# Reading a nanobody interface with a DUF504 protein

The target is a DUF504 domain-containing protein from a Euryarchaeota archaeon: MGEPLFPRDVLNRIKWTSGSSLTRAQVVILHRGAPGDRKKIPGSQIISVGHLFFETTEATIPLHRILEIWYDGKLLFDRGSVRNKESD

The starting binder is a 116-residue nanobody: QVQLQESGGGLVQAGGSLRLSCVASGRLSSDYISVWFRQAPGKERKFVAAIGGGLTQYAESVKGRFTISRDNAKNTVHLQMNSLKPEDTAVYYCHSEDEDLEYEYWGKGTQVTVSS

Predicted complex (target, then binder):
């Protein structure tokens, strides 16, 4: 996994910043078998955010499977953007 | 191609300890997560502990009792299980995956049985 997870920082900022709420977030994860191998998880389903995994009402999911994080329609995290810069 | 092999399972009395090991044969990337899952009969496979990137994480039910560690030189992950309870009885699976999700490996599992 390497260095600390950008997705974790984004989720925690949303959770702990005054005036923000995970209920206004949407997390897109890699999910094989779904259309485009992507699955949308409403932030309202997120129970906890750990160091390596986050927990939802349905499952415990590795943070590195997060592809995108949206908040109020704004893209806050994009795995492709981070990975492109890293592989340069 | 990587194969994972668990060892260290067995029968132990409640309050006892076991140390599980998972040895990887083959090359793993430097950016991988190692995970222990467990599955009791008739139940879903559940997260136990993970280690990677200098970080660890534990399921709430095992915090303070279990410790995960990794020896990269030996391609080995350990799960030290102390203060075992009958509720810890399960098949324990070793799992490894990389950040790109191009590699995902599971072991065959090792049985842990905790008697009261």
């Amino acid at each position: 996994m390497g260095e600390p997870l950008f997705p974790r920082d984004v989720l925690n900022r949303i959770k702990w910043t005054s005036g923000s709420s995970l209920t206004r977030a949407q997390v897109v994860i890699l999910h094989r078998g779904a259309p485009g191998d992507r699955k949308k998880i409403p932030g309202s389903q997120i129970i906890s955010v750990g160091h390596l995994f986050f927990e939802t009402t349905e499952a415990t999911i590795p943070l590195h499977r997060i592809l995108e994080i949206w908040y109020d329609g704004k893209l806050l995290f994009d795995r492709g953007s981070v990975r492109n810069k890293e592989s340069d | 191609q990587v194969q994972l092999q668990e060892s260290g399972g067995g029968l132990v009395q409640a309050g006892g300890s076991l140390r599980l090991s998972c040895v990887a044969s083959g090359r793993l990337s430097s950016d991988y997560i190692s995970v222990w899952f467990r599955q009791a009969p008739g139940k879903e496979r559940k997260f136990v502990a993970a280690i990677g990137g200098g970080l660890t994480q534990y399921a709430e039910s095992v915090k303070g009792r279990f410790t995960i560690s990794r020896d990269n030189a030996k391609n080995t992950v350990h799960l030290q299980m102390n203060s075992l309870k009958p509720e810890d009885t399960a098949v324990y699976y070793c799992h490894s995956e990389d950040e790109d999700l191009e590699y995902e490996y599971w072991g065959k599992g090792t049985q842990v049985t905790v008697s009261s």

The site to consider includes the target's hydrophobic strand residues L52 and F53, helical residues P4, H64 and R65, and loop residue R79. The binder's variable loops are CDR1, CDR2 and CDR3, and numbering runs sequentially along each chain.

All structures and outcomes here are computed, with no laboratory measurement. Each candidate is made from and compared with the current lead, initially the starting binder.

## Across the variable loops

Would you expect I33L, in CDR1, to loosen the binder's hold?

Prediction: No, the hold is about the same. Leucine keeps isoleucine's size and hydrophobicity, changing only the branching. Neither version can be placed reliably on the target, and the substitution is not kept.

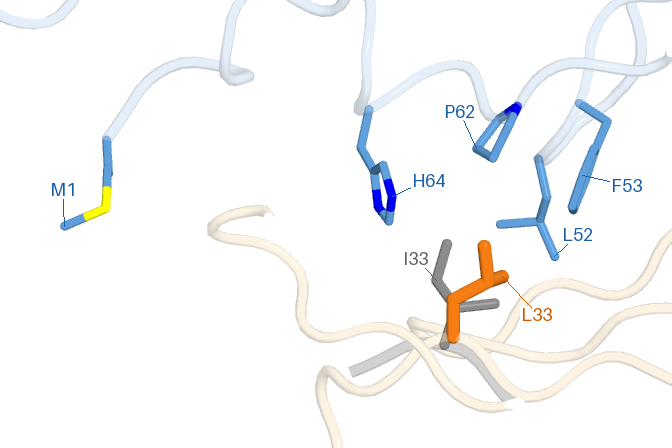
I33L near target L52, F53 and H64, with the old side chain gray, the new one orange and target residues blue. Each close-up shows one of several predicted models, with close polar atoms joined by dashes; a bond that most other predictions lack is treated as absent in the text.

If we make G53S/Q57I in CDR2 with E97S in CDR3, do we lose affinity?

Prediction: Yes, affinity falls. The binder gives up a flexible glycine, a polar amide and a negative charge. Its position remains uncertain, so contacts cannot tell us which matters.

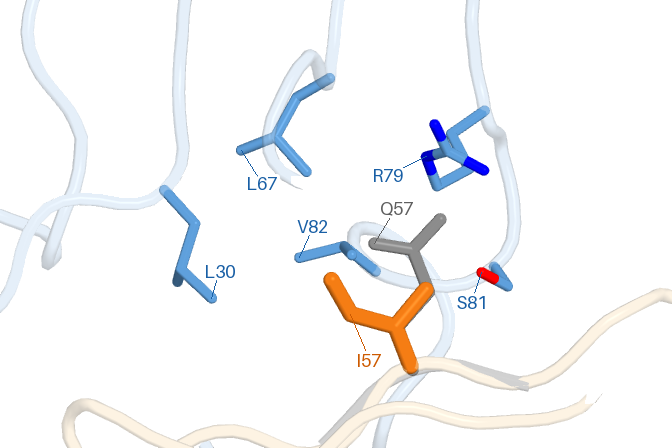
Q57I near target L30, L67 and R79, with the old binder laid onto the new pose.

Is Y103R, in CDR3, deleterious to binding?

Prediction: No, it is roughly neutral. A positive charge replaces an aromatic ring, with no dependable binding arrangement before or after. The starting binder stays.

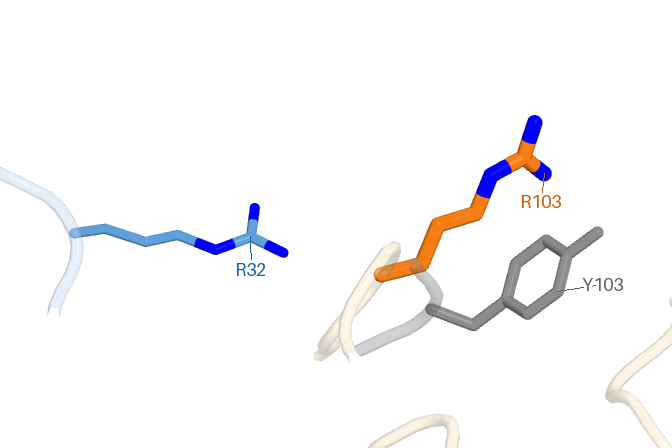
Y103R beside target R32.

Suppose we introduce Q57T in CDR2: what happens to binding?

Prediction: Binding decreases. Threonine is polar like glutamine, but shorter and branched. Reach might matter, although there is no trustworthy interface to check, and the candidate is dropped.

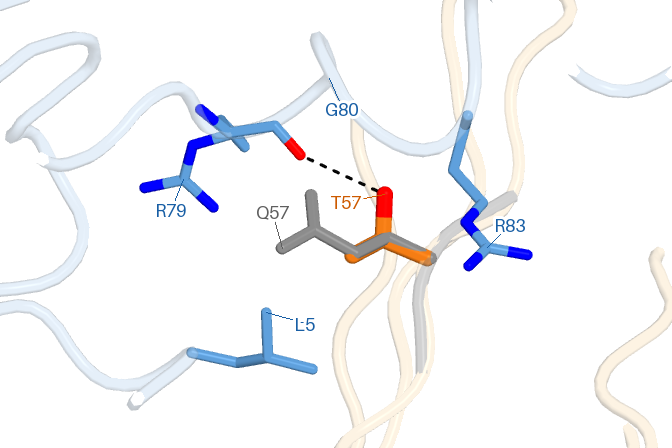
Q57T near target L5, R79 and R83, with the old binder overlaid on the new pose.

## CDR3 and the neighbouring loops

Would you expect E99I/L101T/E102F, all in CDR3, to loosen the hold?

Prediction: No, it tightens greatly, and this becomes the current lead. A well-defined complex now appears. Binder I99 rests against target H64 and makes a backbone hydrogen bond to target R79. Binder F102 nestles among target L30, H64, R65 and R79, with a backbone hydrogen bond to target R32, which binder T101 only grazes.

Replacing two carboxylates with hydrophobic groups plausibly makes the loop easier to bury, since even arginine offers a hydrocarbon stretch to lean on. The three substitutions arrive together and share the credit.

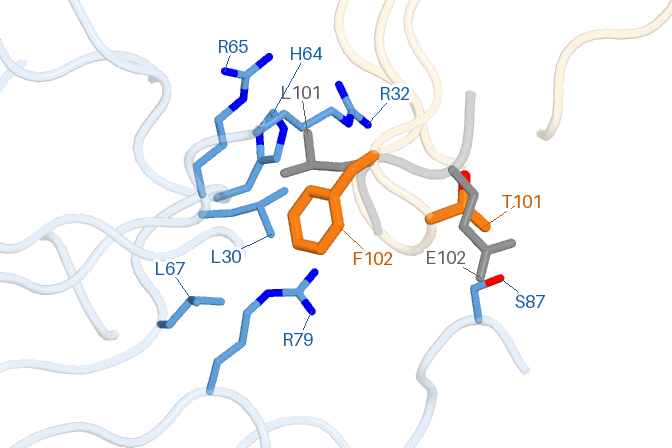
E102F and L101T among target L30, R32, H64, R65 and R79.

If we make I33L/Y58F/D100Y, one in each loop, do we lose affinity?

Prediction: Yes, affinity falls sharply. Binder L33 keeps isoleucine's contacts with target F53 and H64 and adds target L52 and P62. Binder Y100 makes a backbone hydrogen bond to target R79, which aspartate only brushed. Binder position 58 loses its hydroxyl but has no lasting target contact either way. These contacts do not explain the loss.

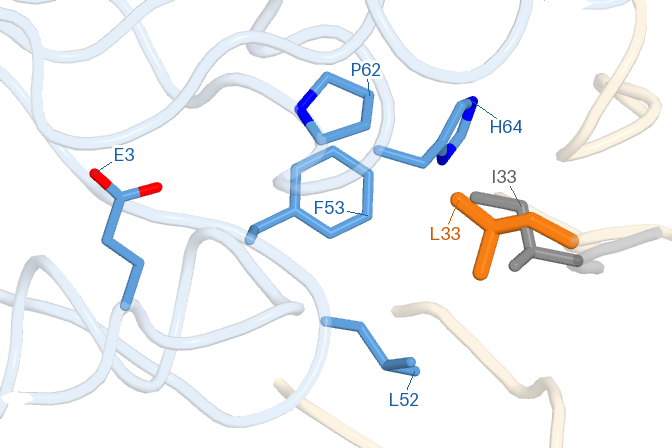
I33L with target L52, F53, P62 and H64.

Is S34G/Y103R, in CDR1 and CDR3, deleterious?

Prediction: Yes, it is deleterious. Neither position steadily touches the target before or after, but binder I33 loses target H64. Glycine may make CDR1 more flexible next to that contact, though the pair leaves the cause open.

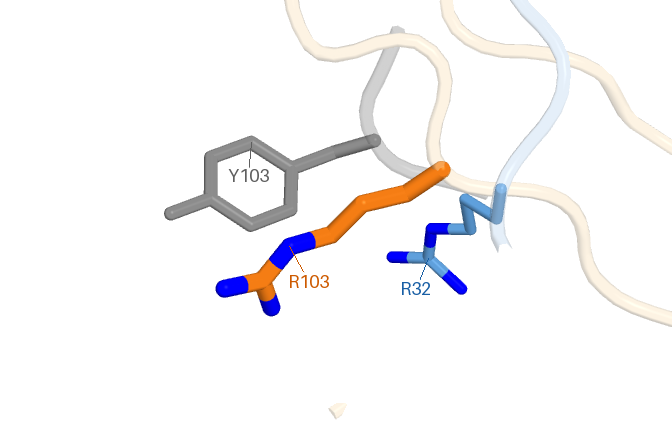
Y103R shown with target R32.

Suppose we introduce just I33L/D100Y: what happens to binding?

Prediction: Binding decreases. Binder L33 again adds target L52 and P62, while binder Y100 only skims target R79 and binder F102 loses target R65. The drop is smaller than when Y58F is included, suggesting that binder Y58 matters indirectly.

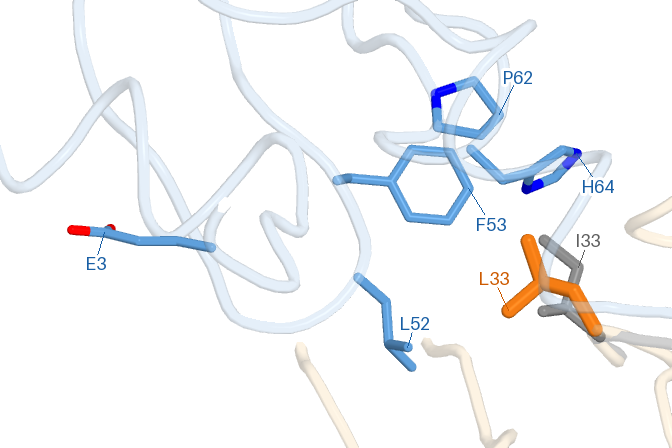
I33L amid target E3, L52, F53, P62 and H64.

Would you expect T56V in CDR2, with D98G/I99P in CDR3, to loosen the hold?

Prediction: Yes, it loosens greatly. The substituted positions keep their contacts, but the binder shifts and its F102 comes away from target H64, R65 and R79. Glycine frees a backbone and proline constrains it, so together they may reshape CDR3.

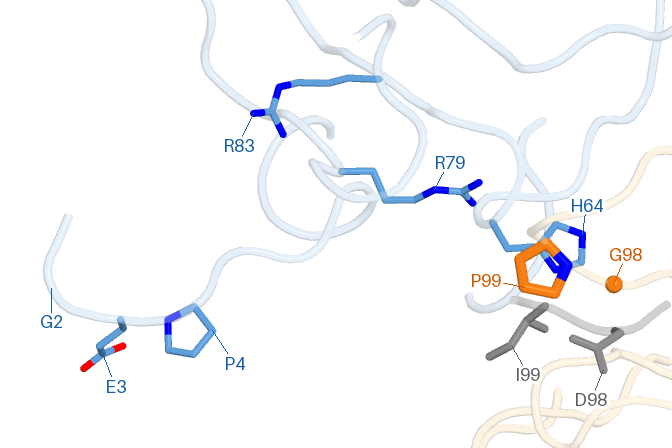
I99P and D98G near target P4, H64, R79 and R83.

If we make Q57D/F102D, in CDR2 and CDR3, do we lose affinity?

Prediction: No, affinity is roughly kept, and the current lead stays. Like glutamine, binder D57 hydrogen-bonds to the backbone of target H51, L52 and F53. Binder D102 gives up much of the ring's packing but still touches target L30 and forms a salt bridge with target R79. Charge pairing may compensate in this arginine-rich area, although contacts also rearrange elsewhere.

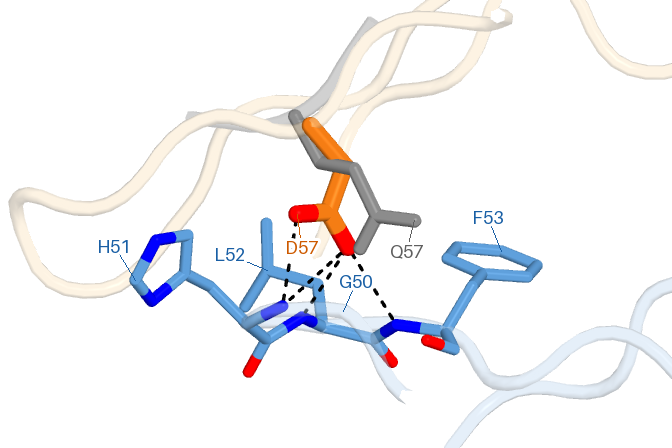
Q57D beside target G50, H51, L52 and F53.

Is D98N/D100Y, within CDR3, deleterious?

Prediction: No, it is advantageous, and both substitutions join the current lead. Binder D100 only brushed target R79, R83 and K85, whereas Y100 lies against target P4. Binder position 98 still grazes target H64, and binder F37 gains target F53.

Aromatic rings pair well with proline, which could explain the gain. Yet D100Y also appears in two losing candidates, so either its companions there are costly or D98N contributes here, or both.

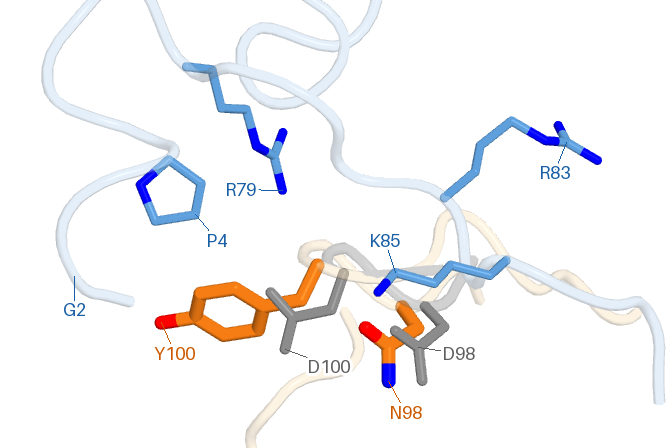
D100Y and D98N near target P4, R79, R83 and K85.

Suppose we introduce D31V in CDR1 and Y100M/T101N in CDR3: what happens to binding?

Prediction: Binding decreases steeply, and the binder no longer has a reliable placement. Its D31 and T101 had no persistent target contacts, while its Y100 lay against target P4. Losing that ring is a plausible cause, but it is not isolated.

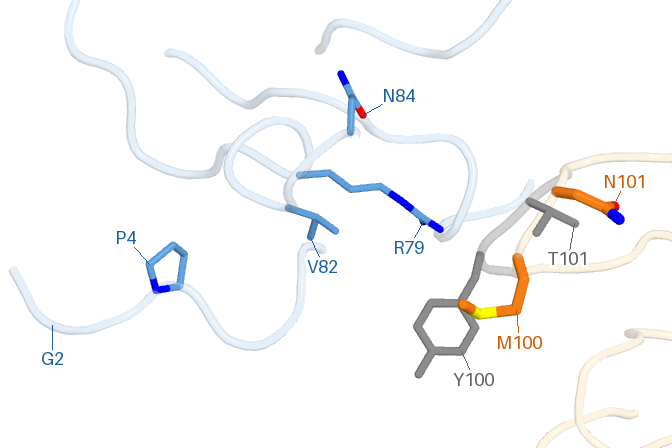
Y100M and T101N near target G2, P4 and R79.

## CDR2 and the target strand

Would you expect Q57P to loosen the hold?

Prediction: Yes, it loosens greatly, and the complex becomes uncertain. Binder Q57 sat against target G50 and F53 and hydrogen-bonded to the backbone of target H51, L52 and F53. Proline has no polar side chain to offer and restricts the binder's own backbone, and either effect could be responsible.

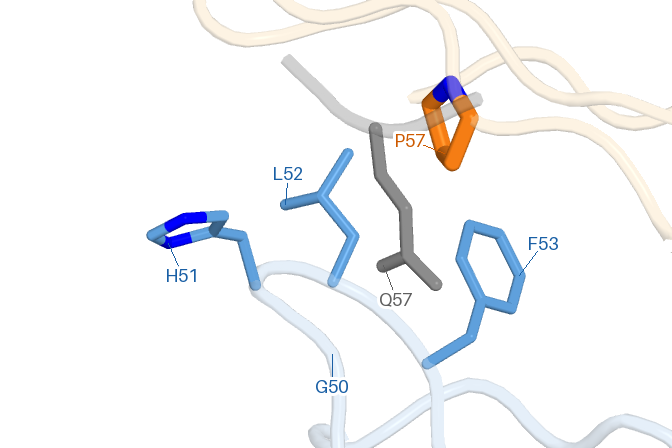
Q57P beside target G50, H51, L52 and F53.

If we make G52L in the binder, do we lose affinity?

Prediction: No, we gain it, and G52L enters the current lead. Glycine scarcely reached target L52, but the new leucine packs against it, probably burying more hydrophobic surface. Binder I33 also switches to target L52 from target F53 and H64, while binder F37 loses target F53. A favorable substitution can cost contacts elsewhere.

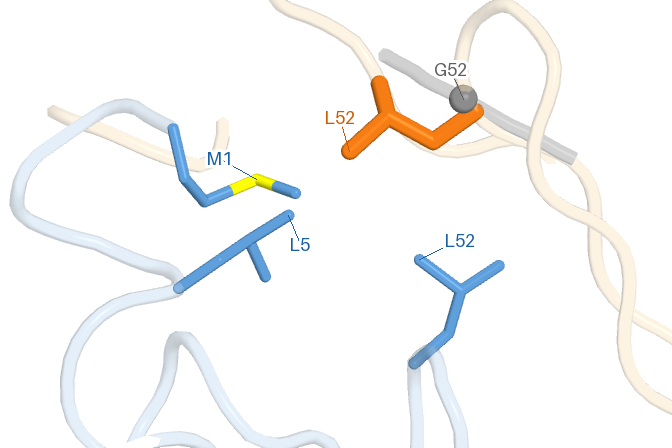
Binder G52L near target M1, L5 and L52.

## Around the target helices

Is N98Q/Y100W, in CDR3, deleterious?

Prediction: Yes, strongly so. Binder Q98 loses asparagine's light touch on target H64. Binder W100 still meets target P4 but lacks the backbone hydrogen bond to target R79 that Y100 makes in the current lead. Both substitutions preserve chemical character while adding size, which this loop may not accommodate.

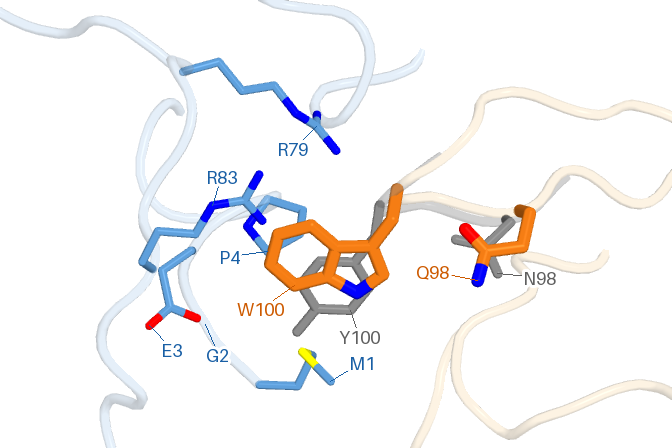
Y100W and N98Q near target P4, R79 and R83.

Suppose we introduce I99E, restoring the original CDR3 residue: what happens to binding?

Prediction: Binding decreases sharply. Glutamate still touches target H64, but binder positions 99 and 100 both lose target P4, and position 99 loses its backbone hydrogen bond to target R79. This single substitution isolates the value of I99, suggesting that a hydrophobic side chain suits this spot despite the nearby arginines.

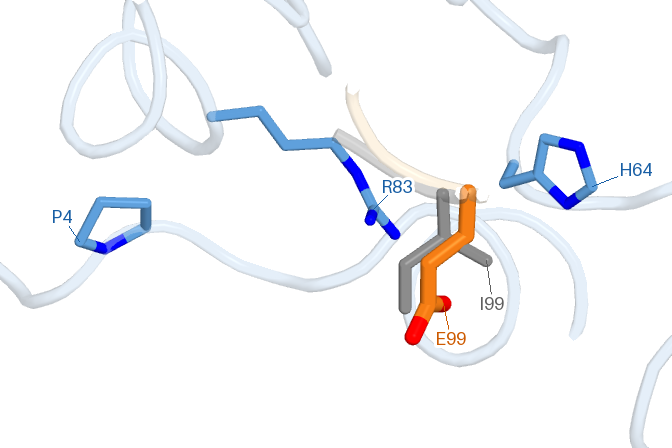
I99E with target P4, H64 and R83.

Would you expect Y100N/E104D, also in CDR3, to loosen the hold?

Prediction: Yes, it loosens. Binder N100 contacts and hydrogen-bonds to target R83, leaving target P4 and R79. Binder E104 formed a salt bridge with target R65, which the shorter aspartate hardly reaches. Either change could account for the decline.

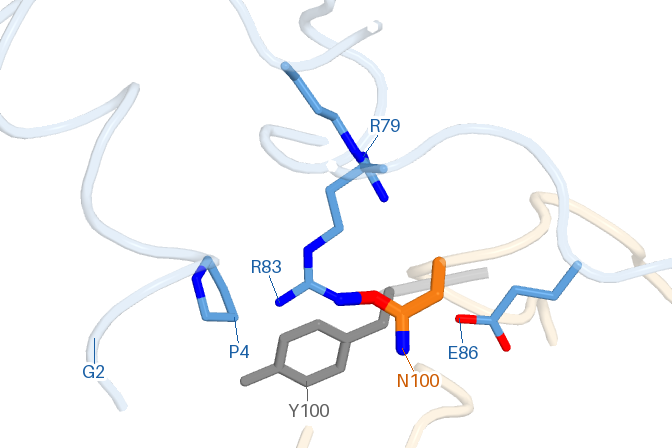
Y100N near target P4, R79 and R83.

If we make I33V/Q57W/I99N, across all three loops, do we lose affinity?

Prediction: Yes, affinity falls steeply, and no dependable arrangement remains. Valine shortens the side chain touching target L52, tryptophan replaces the amide bonded to the target strand, and asparagine puts a polar group where isoleucine met target P4 and H64. Their individual costs cannot be separated.

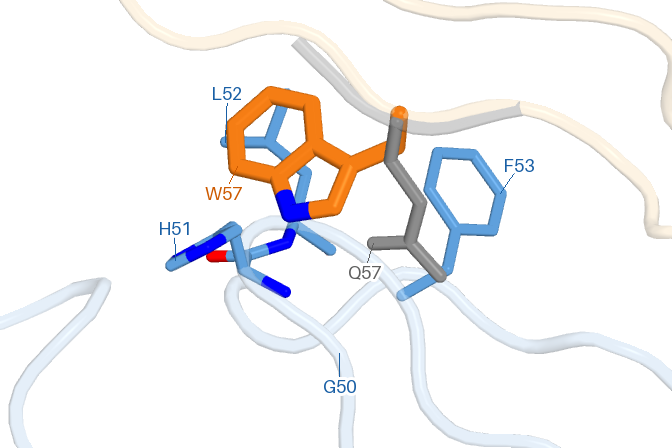
Q57W near target G50, H51, L52 and F53, with the variant laid onto the earlier design's pose.

## The whole interface

The best design carries G52L/D98N/E99I/D100Y/L101T/E102F and is predicted to bind far better than the start, with a confidently modelled interface.

Its sequence is: QVQLQESGGGLVQAGGSLRLSCVASGRLSSDYISVWFRQAPGKERKFVAAILGGLTQYAESVKGRFTISRDNAKNTVHLQMNSLKPEDTAVYYCHSENIYTFYEYWGKGTQVTVSS

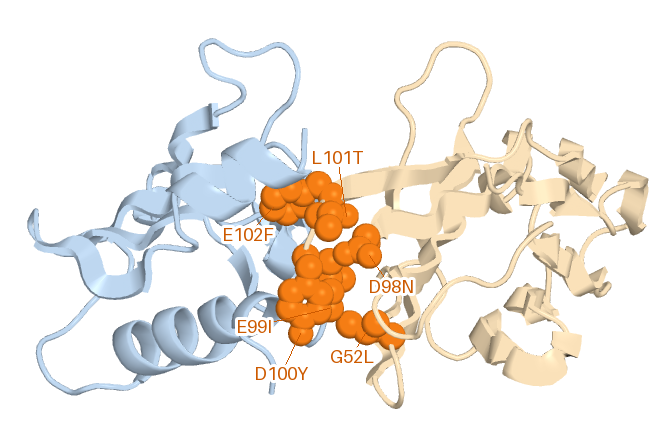
The final complex, with the target pale blue, the binder pale orange and side chains that differ from the start as orange spheres.

What does this target want? Along its strand, the predictions favor hydrophobic cover: binder I33, L52 and L55 against target L52, and binder V35, F47 and A50 against target F53. Binder position 57 is best served by a side chain that can hydrogen-bond to the target backbone, as glutamine does.

In CDR3, they favor hydrophobic I99 against target P4 and H64, Y100 against target P4, and F102 among target L30, H64, R65, L67 and R79. Aspartates at binder positions 57 and 102 are tolerated as a pair. Binder E97 and E104 supply the charge and reach for salt bridges with target R65.

The predictions disfavor proline or threonine at binder position 57 and glutamate at 99. With less certainty, because the substitutions come in groups, they also discourage enlarging N98 and Y100, removing the ring at 100, shortening E104, or placing glycine and proline at 98 and 99.